# Reading a nanobody's interface with ribosomal protein L7Ae

The target is ribosomal protein L7Ae/L30e/S12e/Gadd45 from Bacillota.

Target sequence: MQAVYKLLGLGQRSRSVVSGDEGVRAKLERHQARLVIVARDAAPATRRDFLVLSARYAVPCVEFGTKGELGIAVGKSPRAVLALLEDNLARRVLDLLERSEDGSV

Starting nanobody, numbered sequentially along its chain: QVQLVESGGGMVQPGGSLRLSCAASGFTFSYAVSSWVRRAPGKGPEWVSYINGILGQTLYADSVKGRFTISRDNAKNTLYLQMNSLKPEDTALYYCARGSLEIPGYNYWGQGTQVTVSS

Predicted starting complex, target first:
Amino acid sequence: MQAVYKLLGLGQRSRSVVSGDEGVRAKLERHQARLVIVARDAAPATRRDFLVLSARYAVPCVEFGTKGELGIAVGKSPRAVLALLEDNLARRVLDLLERSEDGSV
Amino acid sequence: QVQLVESGGGMVQPGGSLRLSCAASGFTFSYAVSSWVRRAPGKGPEWVSYINGILGQTLYADSVKGRFTISRDNAKNTLYLQMNSLKPEDTALYYCARGSLEIPGYNYWGQGTQVTVSS
């Protein structure tokens, strides 16, 4: 949990994260997104739309955190969606998410 | 060298079931997303189903929702599509496709396996 938010903050500061509906859609359409994160408390339509869009572009899309937590992590108001723009950053985040899933069992 | 090989296709009557497999070699599982895509005779490709390699989130085309189930076995590096309640309109060549974090898009495709549903 906390390690993921720290990586998102580092990514934001290095311009390797974009947040918000319009920004993430643009990065997906330009083949620049490597991982999409949607807040668990985002509207159902938003969660579905980004899963569909991410699947179209062969980008993994995970539900994680809340809009408030994602916003805080990137130093902004609440964010329903983020995109990670670098494969190394995406891999590190995915490693942590997979480990957390295994540990919760 | 990456290869994807589909299998499990065949001829079946309406209402029947088939299970397709897509075995990957030369490609270590790493967070790749996977999809099944089908091409009916005389038509363009139609996306069927998607699974991400992390939390197993899945997505289905409306035309197959409730009848098809995508899954994966990471230890065997194999993707599956369970197809139940098959209809004549499901007749198509079925391809598996995979992406990677390093290169945008679905860059790895199999040769396809034929599914024919007819009475």
């Amino acid at each position: 949990m906390q390690a993921v938010y720290k990586l998102l903050g580092l990514g934001q500061r290095s311009r390797s994260v974009v947040s918000g509906d319009e920004g993430v859609r643009a990065k997906l359409e330009r083949h620049q997104a490597r991982l999409v994160i949607v807040a668990r408390d985002a509207a159902p339509a938003t969660r579905r739309d980004f899963l569909v869009l991410s699947a179209r572009y062969a980008v993994p899309c995970v539900e994680f955190g809340t809009k408030g937590e994602l916003g805080i992590a990137v130093g902004k108001s609440p964010r329903a969606v983020l995109a990670l723009l670098e494969d190394n950053l995406a891999r590190r985040v995915l490693d942590l998410l997979e480990r957390s899933e295994d540990g919760s069992v | 060298q990456v290869q994807l090989v589909e299998s499990g296709g065949g001829m079946v009557q309406p209402g029947g079931s088939l299970r397709l497999s897509c075995a990957a070699s030369g490609f270590t599982f790493s967070y790749a997303v996977s999809s099944w895509v089908r091409r009916a005779p005389g038509k363009g490709p139609e996306w069927v189903s998607y699974i991400n390699g992390i939390l197993g989130q899945t997505l289905y085309a409306d035309s197959v929702k409730g009848r098809f189930t995508i899954s994966r076995d990471n230890a065997k590096n194999t993707l599956y599509l369970q197809m139940n309640s098959l209809k004549p309109e499901d007749t198509a060549l079925y391809y598996c496709a995979r992406g990677s974090l390093e290169i945008p898009g679905y860059n790895y495709w199999g040769q396809g396996t034929q599914v024919t549903v007819s009475s």

Every structure and binding outcome here comes from prediction, and none has been measured.

## CDR3 and CDR2 around the target's A58–P60 loop

Binder G99, in CDR3, only grazes target A58. Does the G99D variant bind more tightly or more loosely than the starting design?

Far more loosely, by prediction, and the variant cannot be placed reliably on the target. Glycine has no side chain, so a likely explanation is that this spot lacks room for aspartate or cannot accommodate its charge.

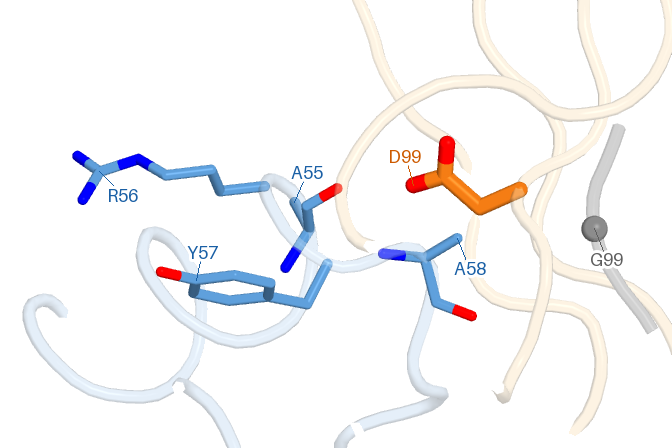
G99D, laid onto the earlier design's pose, with the old residue in gray, the new side chain in orange and target A55, R56, Y57 and A58 in blue. In every panel, a dashed line is a polar contact in that particular model; some don't hold up in repeat predictions, and the text doesn't count them.

Further along CDR3, Y106 rests against target A55 and A58 and hydrogen-bonds to the A55 backbone. Does Y106M increase binding, decrease it or leave it unchanged?

Predicted binding decreases sharply, and no dependable bound arrangement emerges. Methionine is hydrophobic, but it has neither the flat ring nor the hydroxyl of tyrosine, and this site probably needs one or both.

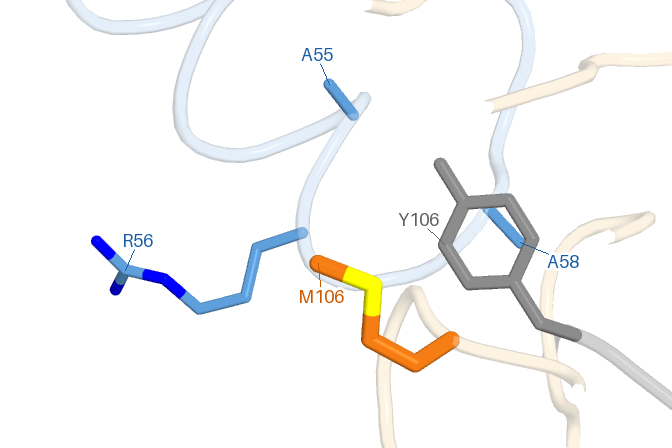
Y106M, laid onto the earlier design's pose, beside target A55, R56 and A58.

L55, in CDR2, leans on target V62. L101, in CDR3, lies against target P60, R91 and L94, and its backbone hydrogen-bonds to target R34. Which binds more tightly, a variant with L55T and L101E or the starting design?

The starting design is predicted to, by a wide margin, and it remains the best design so far. The variant has no convincing position on the target. Placing glutamate against a largely nonpolar patch is a plausible cause, although the two edits cannot be separated here.

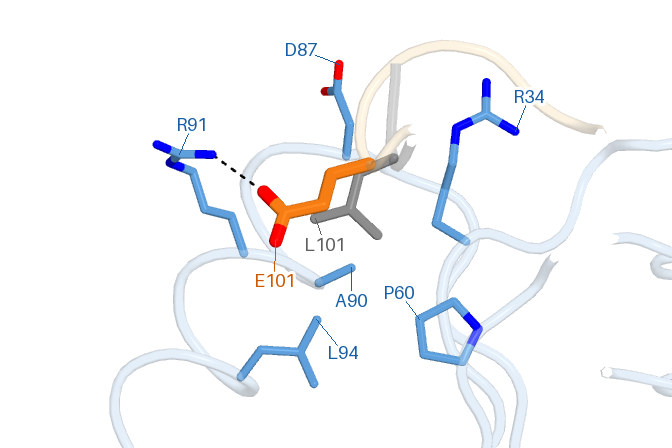
L101E among target R34, P60, D87, A90, R91 and L94.

## Along the target's D87–E98 helix

In CDR1, S30 brushes target R91, while A32 has no lasting contact with the target. If you were considering ordering a variant with S30K and A32D, would you expect better or worse binding?

Better: predicted binding improves, and both edits are carried forward. K30 forms salt bridges with target D95 and E98, while D32 still has no steady partner. Binder L55 gains contact with target L97, but Y31 loses its hydrogen bond to target E98 and L101 eases away from target L94. A long, positive side chain suits this acidic stretch of helix, though A32D could contribute indirectly.

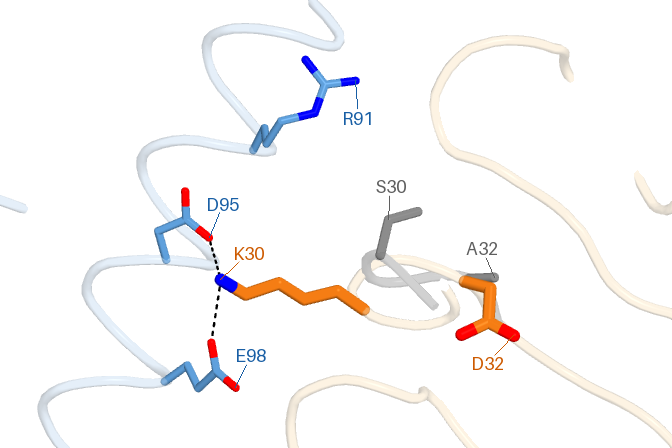
S30K and A32D with target R91, D95 and E98.

I54, in CDR2, sits against target L94 and E98. E102, in CDR3, forms a salt bridge with target R91 while lying near the like charge of target D87. Do I54R and E102D together make binding tighter or looser than in the best design so far?

Looser, in the prediction, so neither is kept. R54 pairs with target E98, but K30 loses its own bridge to that residue. The shorter D102 gives up target R91 and only skims D87. The variant seems to swap one salt bridge for another while losing a second outright, though either edit could be responsible.

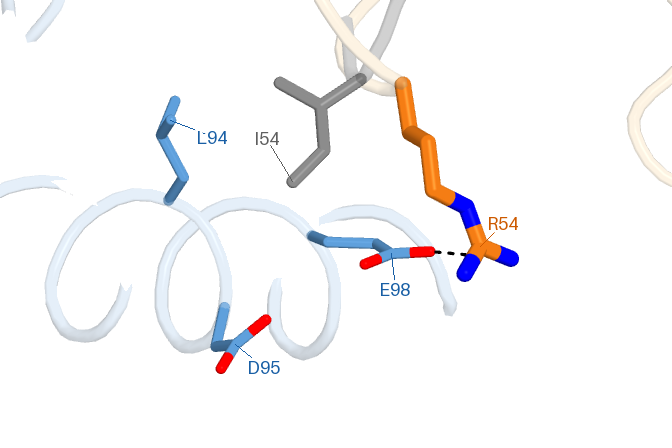
I54R beside target L94, D95 and E98.

Binder K30 bridges to target D95 and E98. How would you classify binding after K30Y: increased, decreased or unchanged?

It is predicted to be essentially unchanged, and lysine stays. Y30 makes no steady contact with the target, so both salt bridges disappear at no evident cost. The contacts do not explain this tolerance.

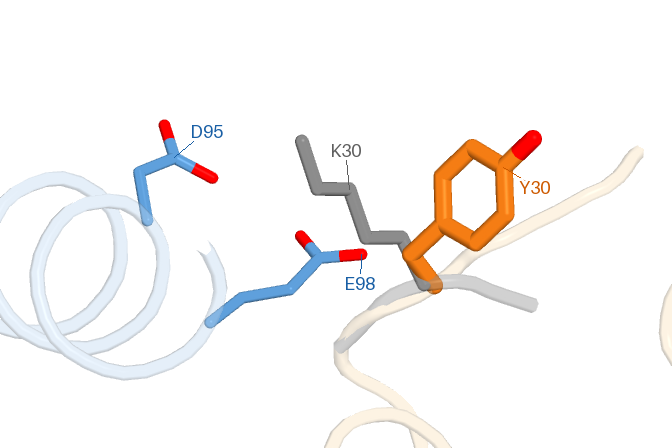
K30Y with target D95 and E98.

I54N puts a small polar side chain where the binder's isoleucine meets target L94 and E98. Which binds more tightly, this variant or the best design so far?

Neither; they look equivalent in the prediction, and I54 is retained. N54 hydrogen-bonds to target E98, and binder Y31 adds hydrogen bonds to target E98 and the backbone of L94 and D95. These polar contacts may compensate for the lost packing.

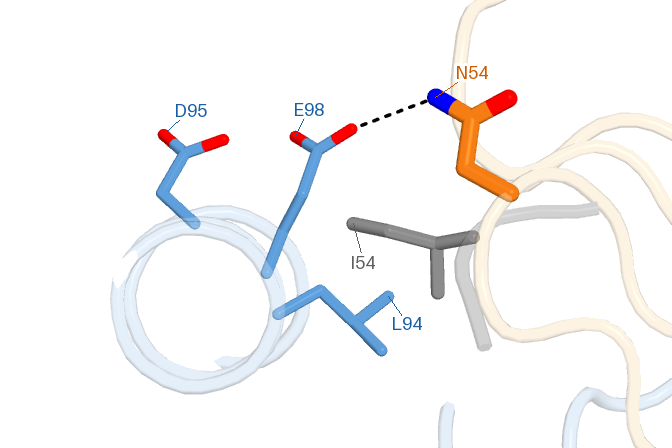
I54N beside target L94, D95 and E98.

## Between target P60 and the neighbouring helix

N52, in CDR2, touches target P60 and hydrogen-bonds to the backbone of target C61, in a strand. Would ordering N52Q get you a better or a worse binder?

A better one, by prediction, and the edit joins the best design so far. Q52 makes the same two contacts, while binder L55 now also reaches target E98. Glutamine's extra methylene may let the amide meet the strand more comfortably, but the contacts alone do not establish why it helps.

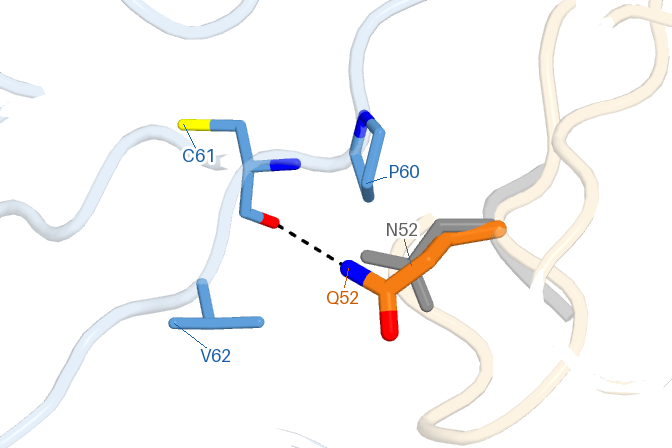
N52Q with target P60, C61 and V62.

In CDR1, Y31 lies along target R91, L94 and D95 and hydrogen-bonds to D95, while V33 nestles against target A58 and P60. Can you tell whether combining Y31L and V33M tightens or loosens binding?

Modelled binding is much looser, and the pair is dropped. L31 has no steady target contact, whereas M33 spreads across target A58, V59 and P60. Binder L101 regains target L94, but Y50 loses its hydrogen bond to the target's V59 backbone, and L55 leaves target L97 and E98. The missing tyrosine, crowding by methionine or both could be at fault.

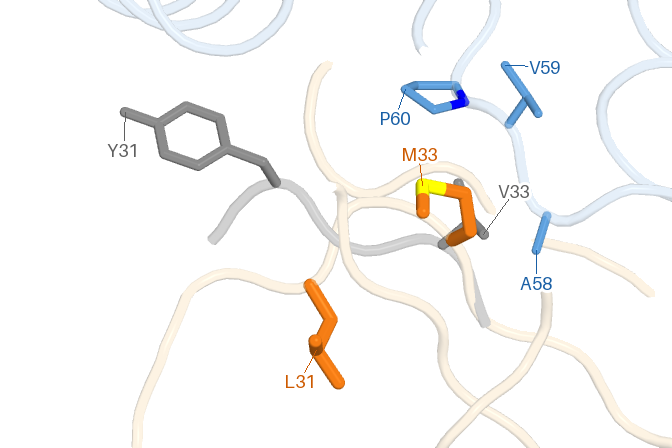
Y31L and V33M with target A58, V59 and P60, the old binder laid onto the new pose.

Binder E102 pairs with target R91 but sits close to acidic target D87. Is binding increased, decreased or unchanged by E102P?

It is predicted to decrease, so glutamate stays. P102 makes only glancing contact with target R34 and D87. Next door, L101 loses its backbone hydrogen bond to target R34 and its contact with target A90, perhaps because proline reshapes the loop. Both variants that alter E102 lose the R91 salt bridge, suggesting that this attraction outweighs the nearby repulsion.

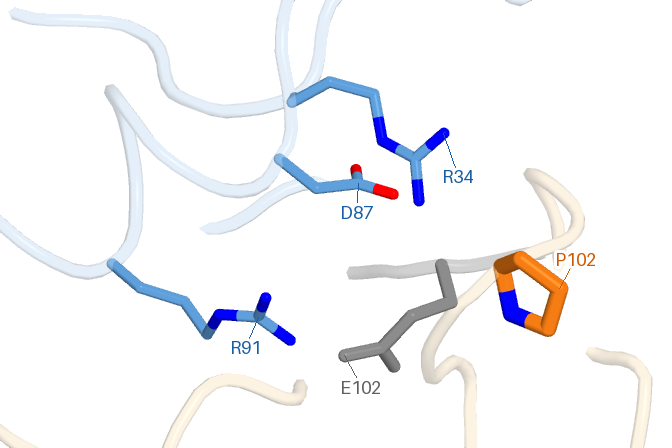
E102P near target R34, D87 and R91.

K30A trims away the binder lysine that pairs with target D95 and E98. Set this variant beside the best design so far: which holds the target more tightly?

The best design so far is expected to, and it keeps K30. A30 has no lasting target contact. Binder L55 loses target E98, and L101 exchanges target A90 for L94. It is tempting to blame the missing salt bridges, but K30Y also removes them without a predicted penalty. Side-chain size may matter, or N52Q may have changed the context.

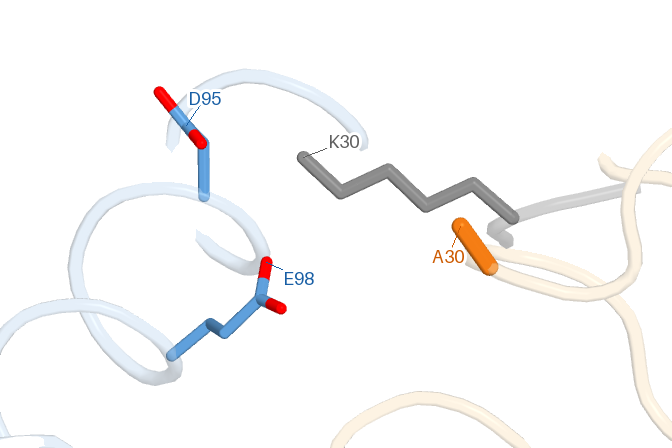
K30A with target D95 and E98.

Y50, in CDR2, covers target L51 and A55 and hydrogen-bonds to the target's V59 backbone. Binder L101 fits against target P60, A90 and R91, with its backbone bonded to target R34. Before ordering a variant with Y50M and L101Q, would you bet on better or worse binding?

Much worse: computed binding drops steeply, and both edits are set aside. M50 preserves the packing but not the hydrogen bond, and Q101 only skims the surface that leucine occupies. Binder V33 gains target V59, while L55 loses target E98. Both variants that make position 101 polar fare badly, which suggests a hydrophobic preference, although neither isolates it.

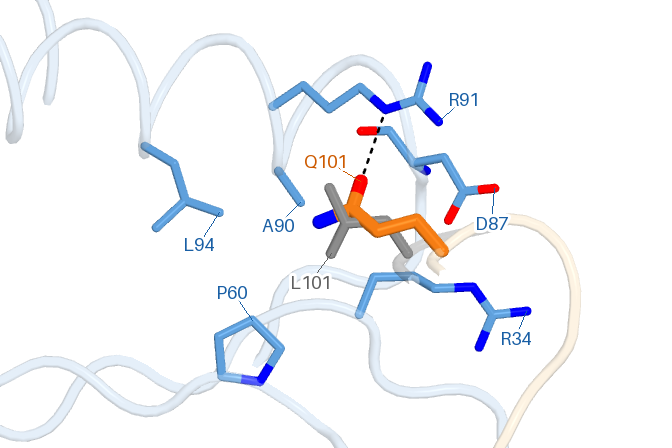
L101Q among target R34, P60, D87, A90, R91 and L94.

Binder Y31 spans target R91, L94 and D95, with a hydrogen bond to D95. Does Y31D alone bind more tightly or more loosely than the best design so far?

More loosely, the prediction says, so tyrosine remains. D31 scarcely reaches target R91, and binder L55 loses contact with target E98. Like leucine at this position, aspartate probably lacks the reach and broad face to lie along the helix. Its charge may also suit the acidic surroundings poorly.

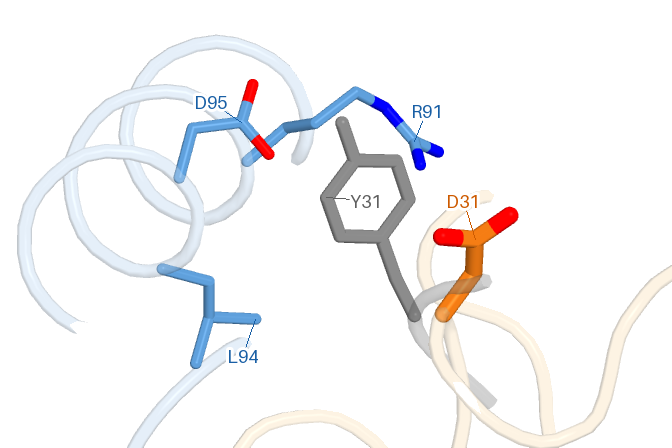
Y31D beside target R91, L94 and D95.

## The target's C61–V62 strand and the loop before it

Binder L55 rests against target V62, L97 and E98. Where would you place L55D: increased, decreased or unchanged binding?

Predicted binding increases, and the edit is carried forward. D55 itself only brushes target C61 and V62. However, binder I54 now meets target V62, and Y31 gains hydrogen bonds to target E98 and the D95 backbone. In exchange, Y31 loses target R91, Q52 loses target P60, and Y50 loses its bond to target V59. The benefit may come from neighbours settling differently, since aspartate's own contacts do not explain it.

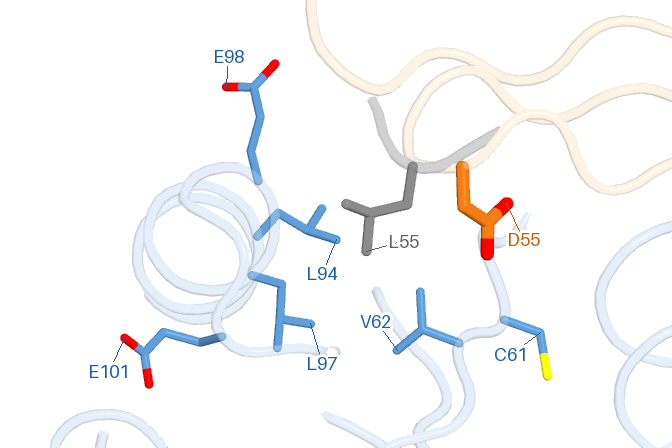
L55D with target C61, V62, L94, L97, E98 and E101.

Binder Y106 still lies against target A55 and A58, hydrogen-bonded to the A55 backbone. Which binds more tightly, the Y106D variant or the best design so far?

The best design so far, by a large predicted margin, so Y106 stays. The variant yields no trustworthy bound structure. With neither methionine nor aspartate able to substitute, tyrosine's combination of ring and hydroxyl looks well matched to this site.

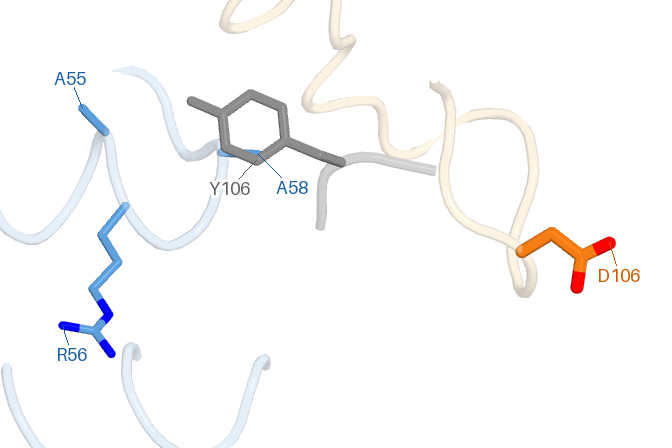
Y106D, laid onto the earlier design's pose, beside target A55, R56 and A58.

Binder V33 tucks against target A58 and P60. If V33Y were on your order form, would you expect it to bind better or worse?

Far worse, according to the prediction, and valine is kept. Y33 retains both contacts and adds a hydrogen bond to the target's A58 backbone, but binder Y31 no longer rests on target D95. Both variants that enlarge position 33 do poorly, so bulk here may disturb the surrounding fit even as it adds local contacts.

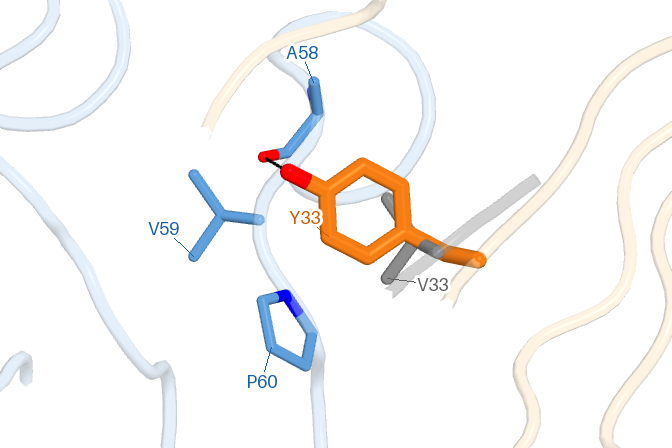
V33Y beside target A58, V59 and P60.

## What this target wants from a binder

The best design overall carries S30K, A32D, N52Q and L55D. Its interface is modelled with confidence, and it is predicted to bind far better than the start.

Its sequence: QVQLVESGGGMVQPGGSLRLSCAASGFTFKYDVSSWVRRAPGKGPEWVSYIQGIDGQTLYADSVKGRFTISRDNAKNTLYLQMNSLKPEDTALYYCARGSLEIPGYNYWGQGTQVTVSS

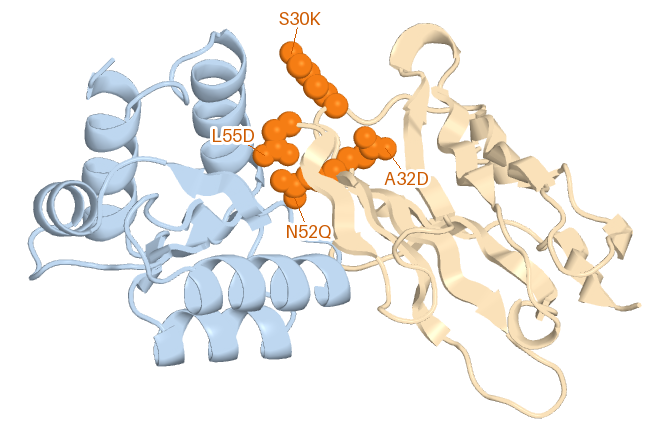
The whole final complex, with the target in pale blue, the binder in pale orange and side chains that differ from the start as orange spheres.

Around target A55 to P60, the predictions favor a close fit: tyrosine at binder position 106, a compact valine at 33 and glycine at 99. Along the adjoining strand, they prefer glutamine to asparagine at binder position 52, bonded to the target's C61 backbone. They also support keeping binder Y50 and a hydrophobic L101, though only through paired edits.

Along the target's D87–E98 helix, the predictions favor tyrosine at binder position 31 and a glutamate at 102 that reaches target R91. At binder position 30, lysine does better than alanine, although tyrosine matches lysine in an earlier design. Binder position 54 accepts isoleucine or asparagine, and 55 does better with aspartate than with leucine despite touching less.

The changes to avoid, on these predictions, are adding bulk at binder position 33, putting aspartate at 99, giving up the tyrosines at 31 or 106, removing the salt bridge from 102 and, probably, making 101 polar.